The target is the LPS-assembly lipoprotein LptE from Burkholderiales.

Target sequence: MKRRSVLIFAPLLALSACGFQLRGSTNLSFNTLYVAGSETSAFVVALKRQIAATTSTRIAPDAQSAQAVFTLLGESQTQTAQAYNADGTVAQYLLRYTVRFELTTPQGKVLIAPTDLNQTSNLSYNSSATLAKANESDLLYRGMRQELINRLMFQLAAVKVN

Starting nanobody, numbered sequentially along the chain: QVQLVESGGGLVQPGGSLRLSCAASGFSVSLANMGWFRQDPGKEREFVAALRASDGSAAYADSVKGRFTISRDNAKNTLYLQMNNPKPEDTAVYYCARGVPGTDPSSRKYYNYWGQGTQVTVSS

Predicted structure:
């Protein structure tokens, strides 16, 4: 009876350990990355979080100690009228989130040339409440940011350092 | 495409002043280390001044401290070098350069884009 109880607990501990190890183990070809960009950029914050959560790559405290340097060259969020109601008010906005980036070594060897990524979404203008419009826009921009990060992570995974 | 175009070079008398400009495209000058270097024929490019991407702070070579001032205009995406009290030793081709953020701004090895250069001649 004592031996059966020990065996039952051992498989449960192994499953728990495997669960933690299954989280986000994408191999990038570099072990350290410096992320250059504004500390207040939601894109920069989210990118660092994604790398820490889904890869074994560590975020370096400075560019000179990193194997690769990600540089955010530009970031913009725009909205344009897409459609109009019969009374001439805007019925729909096109939201666009664009980032421009590059990946280099600290010495400036290009690993990914300057590249634009963009994502779009539509904002329906049926709400009369200003706060509801602001909250909907924030939700759409958060979704577009995550898609841009997913596409960027795919490009980072394609880099070969050696 | 990243591009740097210098202008404002020319002949200047000792004790006068001259302002160099560097128009940048393909990136924001506030998001990169931005530097001025100079070169005599047959020599390596020598550091003059830079702005750090991280905080906008300036670094100067000892030979130009107190005489030259580096600045930028983010709205025009343009880097400047104000050259006051130039000396004959300041005669060189001046290059605008963009460097990797977070690296030493005074070290030429961390700069990966360069302009074509503009000649500055200080008459003797």
């Amino acid at each position: 009876m004592k031996r059966r109880s020990v065996l039952i607990f051992a498989p449960l501990l192994a499953l728990s350990a495997c669960g933690f190890q299954l989280r986000g183990s994408t191999n990038l070809s570099f072990n350290t990355l410096y992320v250059a960009g504004s500390e207040t950029s939601a894109f920069v914050v989210a990118l660092k979080r994604q790398i820490a959560a889904t890869t074994s790559t560590r975020i370096a405290p400075d560019a000179q100690s990193a194997q690769a340097v990600f540089t955010l060259l530009g970031e913009s969020q725009t909205q344009t009228a897409q459609a109009y109601n019969a009374d001439g008010t805007v019925a729909q906005y096109l939201l666009r989130y664009t980032v421009r980036f590059e990946l280099t070594t600290p010495q400036g060897k290009v690993l990914i040339a300057p590249t634009d990524l963009n994502q779009t979404s539509n904002l329906s203008y049926n709400s009369s409440a200003t706060l509801a419009k602001a909250n909907e826009s924030d939700l759409l921009y958060r979704g577009m940011r995550q898609e841009l990060i997913n596409r960027l992570m795919f490009q980072l995974a394609a880099v070969k350092v050696n | 495409q990243v591009q740097l175009v210098e202008s404002g070079g020319g002949l200047v008398q000792p004790g006068g002043s001259l302002r160099l400009s560097c128009a940048a495209s393909g990136f924001s000058v506030s998001l990169a280390n931005m530097g001025w270097f100079r070169q005599d024929p047959g020599k390596e490019r020598e550091f003059v001044a830079a702005l750090r991407a991280s905080d906008g702070s300036a670094a100067y070579a000892d030979s130009v401290k107190g005489r030259f001032t580096i600045s930028r205009d983010n709205a025009k995406n343009t880097l400047y070098l104000q050259m006051n009290n130039p000396k004959p030793e300041d005669t060189a081709v001046y290059y605008c350069a963009r460097g990797v953020p977070g690296t030493d701004p005074s070290s030429r090895k961390y700069y990966n884009y360069w302009g074509q250069g503009t000649q500055v001649t200080v008459s003797s």

All structures and binding outcomes here come from computation, not measurement.

The starting nanobody is the first template, the design against which a mutant is judged. Its T103, in CDR3, rests against target Q64 and P106. How is the predicted thermodynamic favourability of binding affected by T to S at position 103?

Result: It goes down sharply. The mutant cannot be placed reliably on the target, so its contacts are unknown. Serine keeps the hydroxyl but lacks threonine's methyl group, which may fill space here or steady the loop.

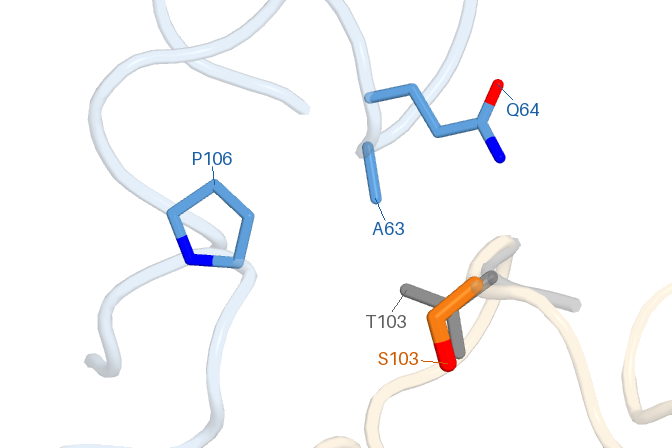
T to S at position 103 beside target A63, Q64 and P106, with the old side chain gray, the new one orange and target residues blue. Throughout, dashed lines are the polar contacts of just the one model drawn; the text follows the consensus of the predictions, so the two can differ.

Binder F27, in CDR1, lies against target L73, and binder N112, in CDR3, against target G108. Are F to I at position 27 and N to M at position 112, together, expected to be affinity-enhancing or affinity-reducing?

Result: Expected to be reducing, with no dependable binding geometry. Isoleucine may cover L73 less well than a ring, and methionine gives up a compact polar amide, but their effects cannot be separated.

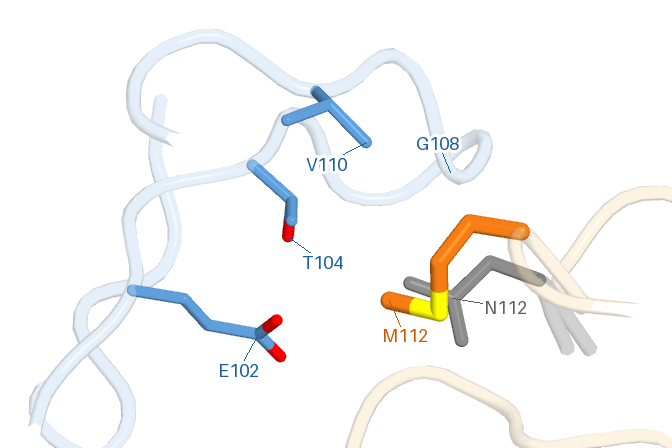
N to M at position 112, with target E102, T104, G108 and V110.

Binder Y110, in CDR3, leans on target Q64 and P106, while binder N112 meets target G108. Could you tell me whether a mutant with Y to I at position 110 and N to S at position 112 loses or gains predicted affinity relative to the template?

Result: It loses a great deal, and its placement is uncertain. Both side chains shrink, which could leave gaps against the target loop carrying P106 and G108. Either or both may be responsible.

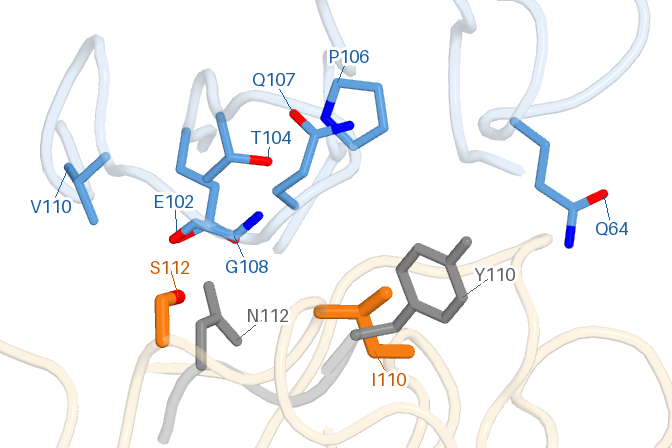
Y to I at position 110 and N to S at position 112, with target Q64, E102, T104, P106, Q107, G108 and V110.

Binder V100, in CDR3, makes nonpolar contact with target V69 and P106. If V to I at position 100 went into the binder, would the modelled complex be more or less stable?

Result: Less stable, with no trustworthy arrangement of the partners. Isoleucine is similarly hydrophobic and branched but one carbon larger, so the space may already be full with valine.

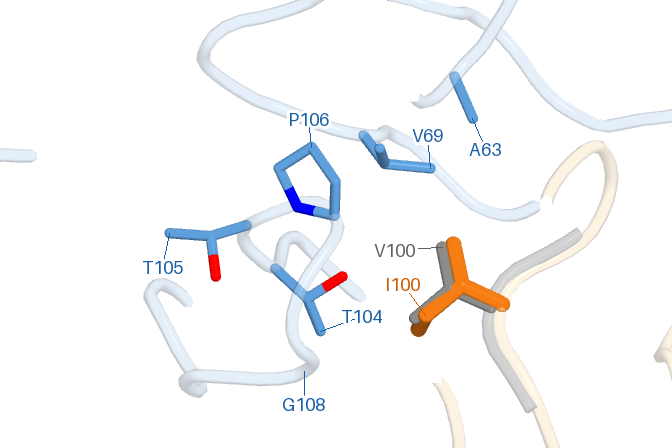
V to I at position 100, with target A63, V69, T104, T105, P106 and G108.

The ring of binder Y110 spans target Q64, in a helix, and P106, in a loop. Assess whether Y to W at position 110 damages predicted binding.

Result: It does; predicted binding suffers badly, and the new contacts cannot be determined. Being aromatic is apparently not enough. The site may need tyrosine's dimensions, its hydroxyl, or both.

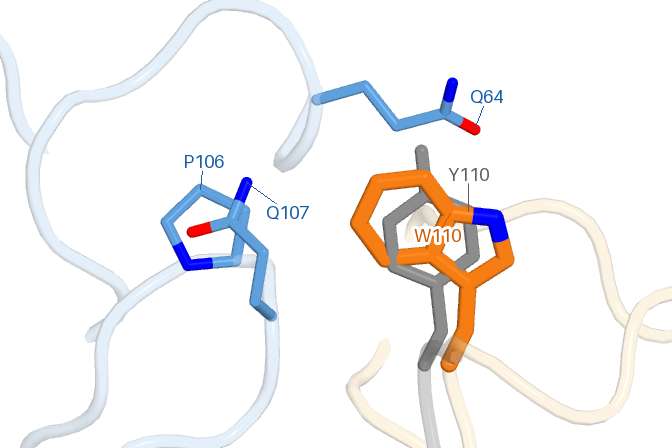
Y to W at position 110, with target Q64, P106 and Q107.

Binder N112 sits against target G108. Does the mutant with only N to Y at position 112 outperform the template in predicted binding?

Result: No, it underperforms, and no convincing complex emerges. Glycine offers little but backbone, which probably suits a small amide better than a bulky ring.

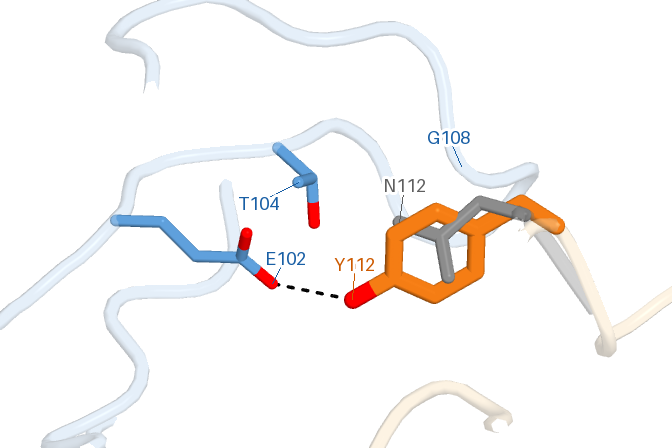
N to Y at position 112, with target E102, T104 and G108.

Binder G102, in CDR3, only grazes target Y34, A63 and Q64. How is the computed favourability of binding affected by G to H at position 102?

Result: It goes down steeply, leaving the mutant's position unresolved. Light contact need not mean spare room. Histidine may crowd the target, or the loop may need a backbone shape that glycine adopts most easily.

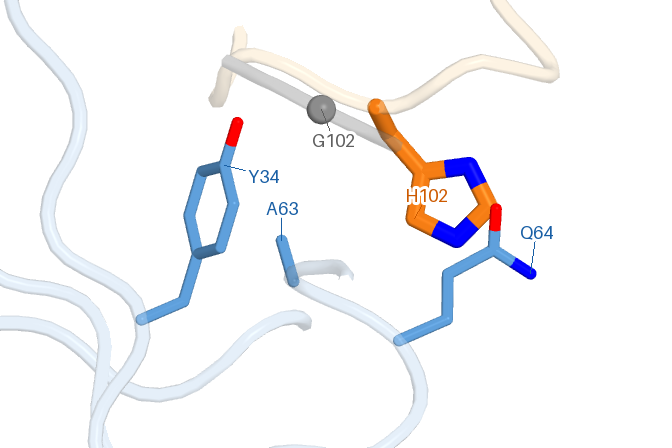
G to H at position 102, overlaid on the template's pose, with target Y34, A63 and Q64.

Binder Y110 contacts target Q64 and P106, and binder Y113, also in CDR3, brushes target E102, V110 and P114. Is combining Y to L at position 110 with Y to V at position 113 expected to enhance or reduce affinity?

Result: Expected to be strongly reducing, with no reliable fit to inspect. Both mutations trade a flat, hydroxyl-bearing ring for a smaller aliphatic group. The loss agrees with a need for tyrosine at 110, but the share due to 113 is unknown.

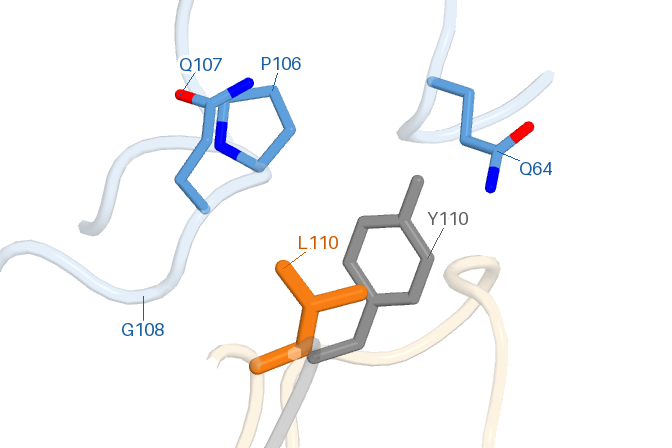
Y to L at position 110, with target Q64, P106, Q107 and G108.

In the template, binder Y110 still covers target Q64 and P106. Does the mutant with Y to A at position 110 lose or gain predicted affinity?

Result: It loses heavily and finds no well-defined place on the target. Alanine removes the ring and hydroxyl altogether. Since tryptophan also fares poorly, the likely requirement is tyrosine's particular shape and polarity.

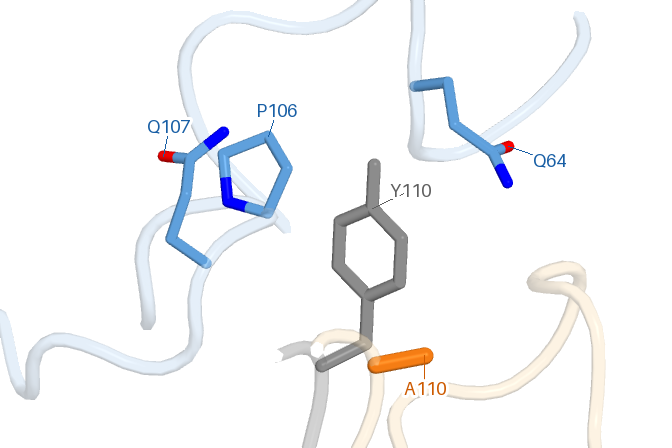
Y to A at position 110, with target Q64, P106 and Q107.

Binder R98, at the base of CDR3, forms a salt bridge with target E102, and binder N112 touches target G108. With R to G at position 98 and N to L at position 112, would the predicted complex be more or less stable?

Result: Much less stable, and its geometry is unclear. Glycine cannot form the salt bridge, and leucine puts hydrocarbon where an amide was. This mutant alone cannot apportion the loss.

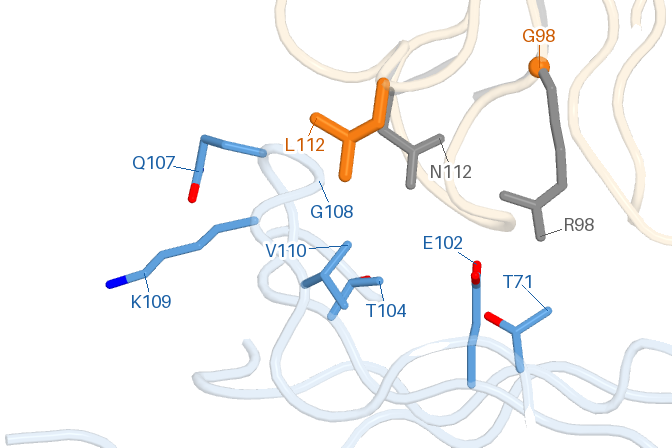
R to G at position 98 and N to L at position 112, overlaid on the template's pose, with target T71, E102, T104, Q107, G108, K109 and V110.

Binder G26, in CDR1, hydrogen-bonds through its backbone to target R100, while binder R98 pairs with target E102. Assess whether G to Y at position 26, together with R to K at position 98, damages predicted binding.

Result: It doesn't; predicted binding improves, and this mutant becomes the template. Y26 lies across target R100, P114 and D116, and K98 keeps the salt bridge. Target Q64 loses its hydrogen bond to the backbone of binder D104 and its contact with binder Y110. The new ring's added surface plausibly outweighs these losses, although neither mutation is tested alone.

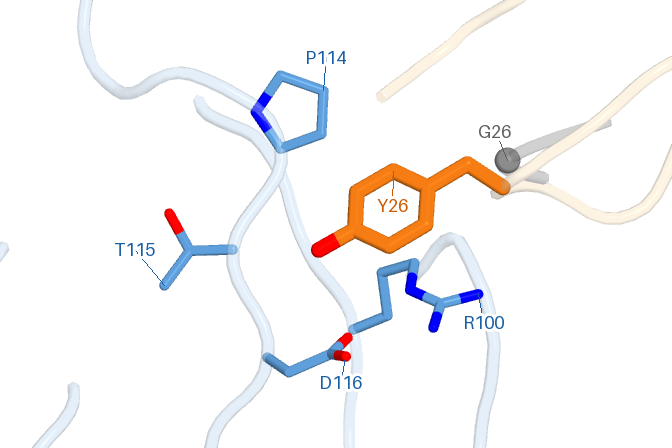
G to Y at position 26, with target R100, P114, T115 and D116.

Binder S28, in CDR1, makes a backbone-to-backbone hydrogen bond with L73 on a target strand. Does the mutant with S to V at position 28 outperform the template in modelled binding?

Result: Yes, it outperforms and is carried forward. V28 makes the same bond, so the contacts do not explain the gain. Valine's preference for an extended backbone may help hold this segment against the strand.

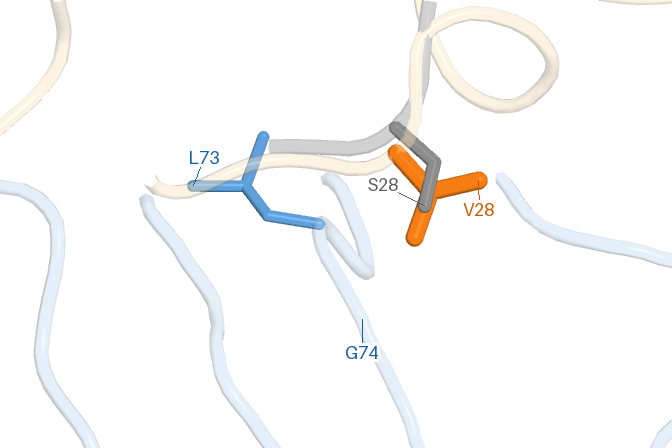
S to V at position 28, with target L73 and G74.

Binder K98 now supplies the salt bridge to target E102. How is the predicted favourability of binding affected by K to M at position 98?

Result: It falls a long way, and the mutant has no credible binding mode. Methionine is nearly as long as lysine but uncharged. With arginine and lysine both able to pair with E102, positive charge appears to be what matters.

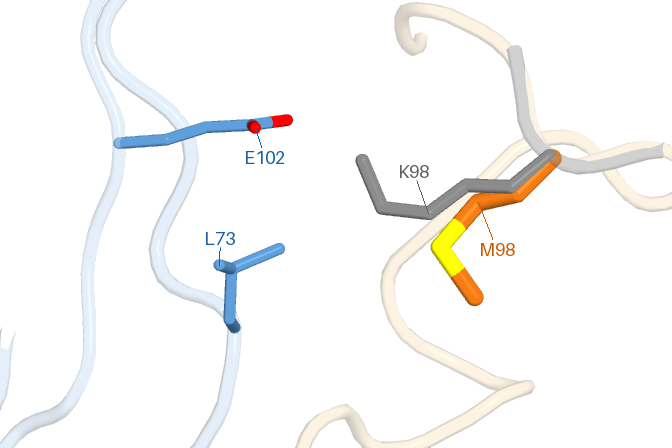
K to M at position 98, overlaid on the template's pose, with target L73 and E102.

Binder Y26 rests on target R100, P114 and D116, and in the current template its backbone hydrogen-bonds to R100. Is Y to W at position 26 expected to be affinity-enhancing or affinity-reducing?

Result: Expected to be neither, so the template keeps tyrosine. W26 preserves these contacts. Elsewhere, binder T103 and Y110 gain contact with target Q64, while Y110 leaves target Q107. The patch facing position 26 seems to accept either ring, without rewarding extra size.

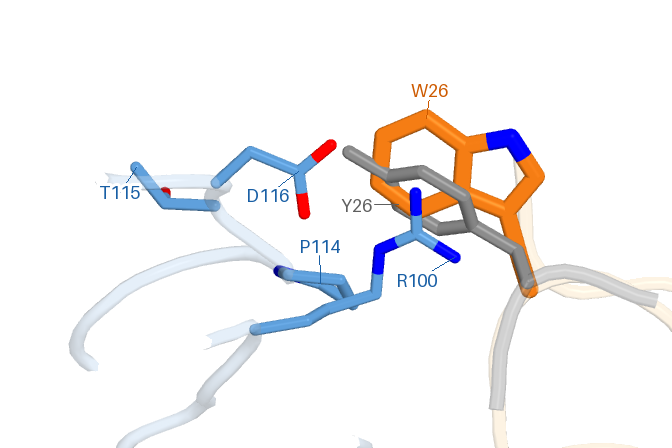
Y to W at position 26, with target R100, P114, T115 and D116.

In this template, binder N112 both touches target G108 and hydrogen-bonds to its backbone. Could you say whether the mutant with N to L at position 112 loses or gains predicted affinity?

Result: It loses a large amount, and where it would sit is uncertain. Leucine roughly matches asparagine in size, but its side chain cannot hydrogen-bond. Together with the tyrosine mutant, this suggests a need for a compact polar group that reaches the target backbone.

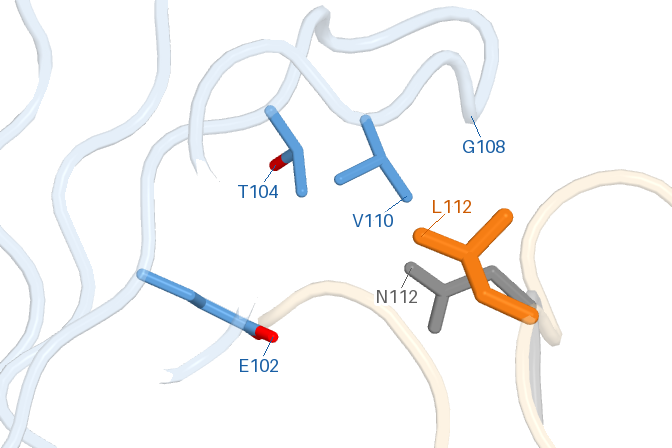
N to L at position 112, with target E102, T104, G108 and V110.

Binder A32, in CDR1, has no consistent contact with the target. If A to V at position 32 went into the binder, would the computed complex be more or less stable?

Result: More stable, and the mutant becomes the template. V32 lightly touches target T71 and L73. Binder T103 and Y110 regain contact with target Q64 and the D104 backbone bonds to it again, though T103 leaves target P106. Valine may fill a small gap and help seat CDR3.

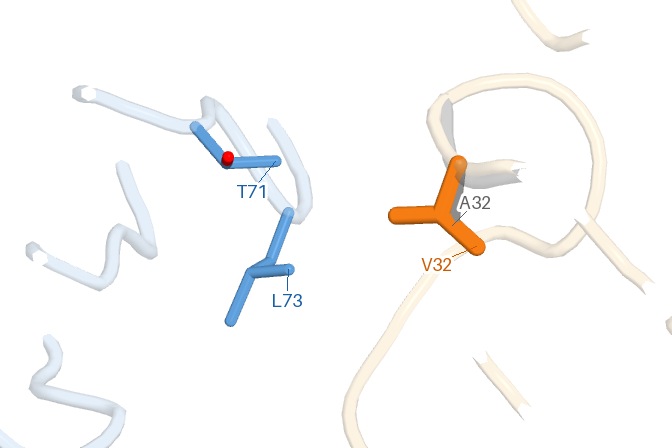
A to V at position 32, with target T71 and L73.

Binder V32 just reaches target T71 and L73. Does the mutant with V to G at position 32 outperform the template in predicted binding?

Result: No, it underperforms by a wide margin. G32 has no lasting target contact. Binder Y113 gains a hydrogen bond to target E102, but the bonds from binder D104 to target Q64 and from binder N112 to target G108 disappear. Valine ranks above both alanine and glycine, suggesting that some bulk here supports the neighbouring loop.

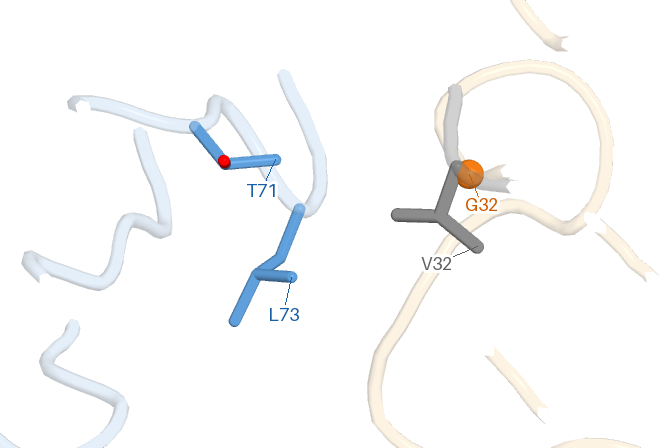
V to G at position 32, with target T71 and L73.

The best design carries G to Y at position 26, S to V at position 28, A to V at position 32 and R to K at position 98. It is predicted to bind far better than the starting nanobody, through a well-defined interface.

Its sequence: QVQLVESGGGLVQPGGSLRLSCAASYFVVSLVNMGWFRQDPGKEREFVAALRASDGSAAYADSVKGRFTISRDNAKNTLYLQMNNPKPEDTAVYYCAKGVPGTDPSSRKYYNYWGQGTQVTVSS

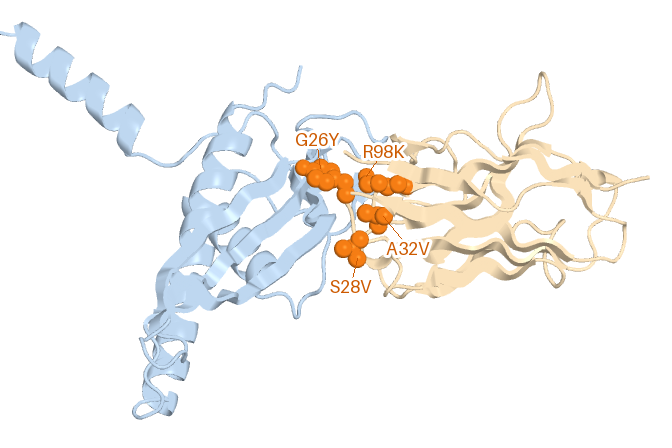
The whole final complex, with the target pale blue, the binder pale orange and side chains that differ from the start as orange spheres.

In CDR1, the predictions favour a binder with an aromatic ring, tyrosine or tryptophan, at 26 over target R100 and P114. They favour valine at 28, whose backbone pairs with target L73, and valine at 32. Binder F27 and L31 add hydrophobic cover on L73, and framework V2 meets target P114, though none of these is tested alone.

In CDR3, they favour a positive charge at 98 for target E102, valine at 100 against target V69 and P106, and glycine at 102. Target Q64 is held by binder T103, the backbone of binder D104, and binder Y110, which hydrogen-bonds to it and also covers P106. Asparagine at 112 suits the backbone of target G108, and binder P101, never varied, rests on target A36 and T71.

The predictions argue against glycine at 32, losing the charge at 98, enlarging 100 or 102, trimming 103, and replacing Y110 or N112. On this target they favour keeping the close fit of CDR3 and adding modest hydrophobic or aromatic bulk in CDR1.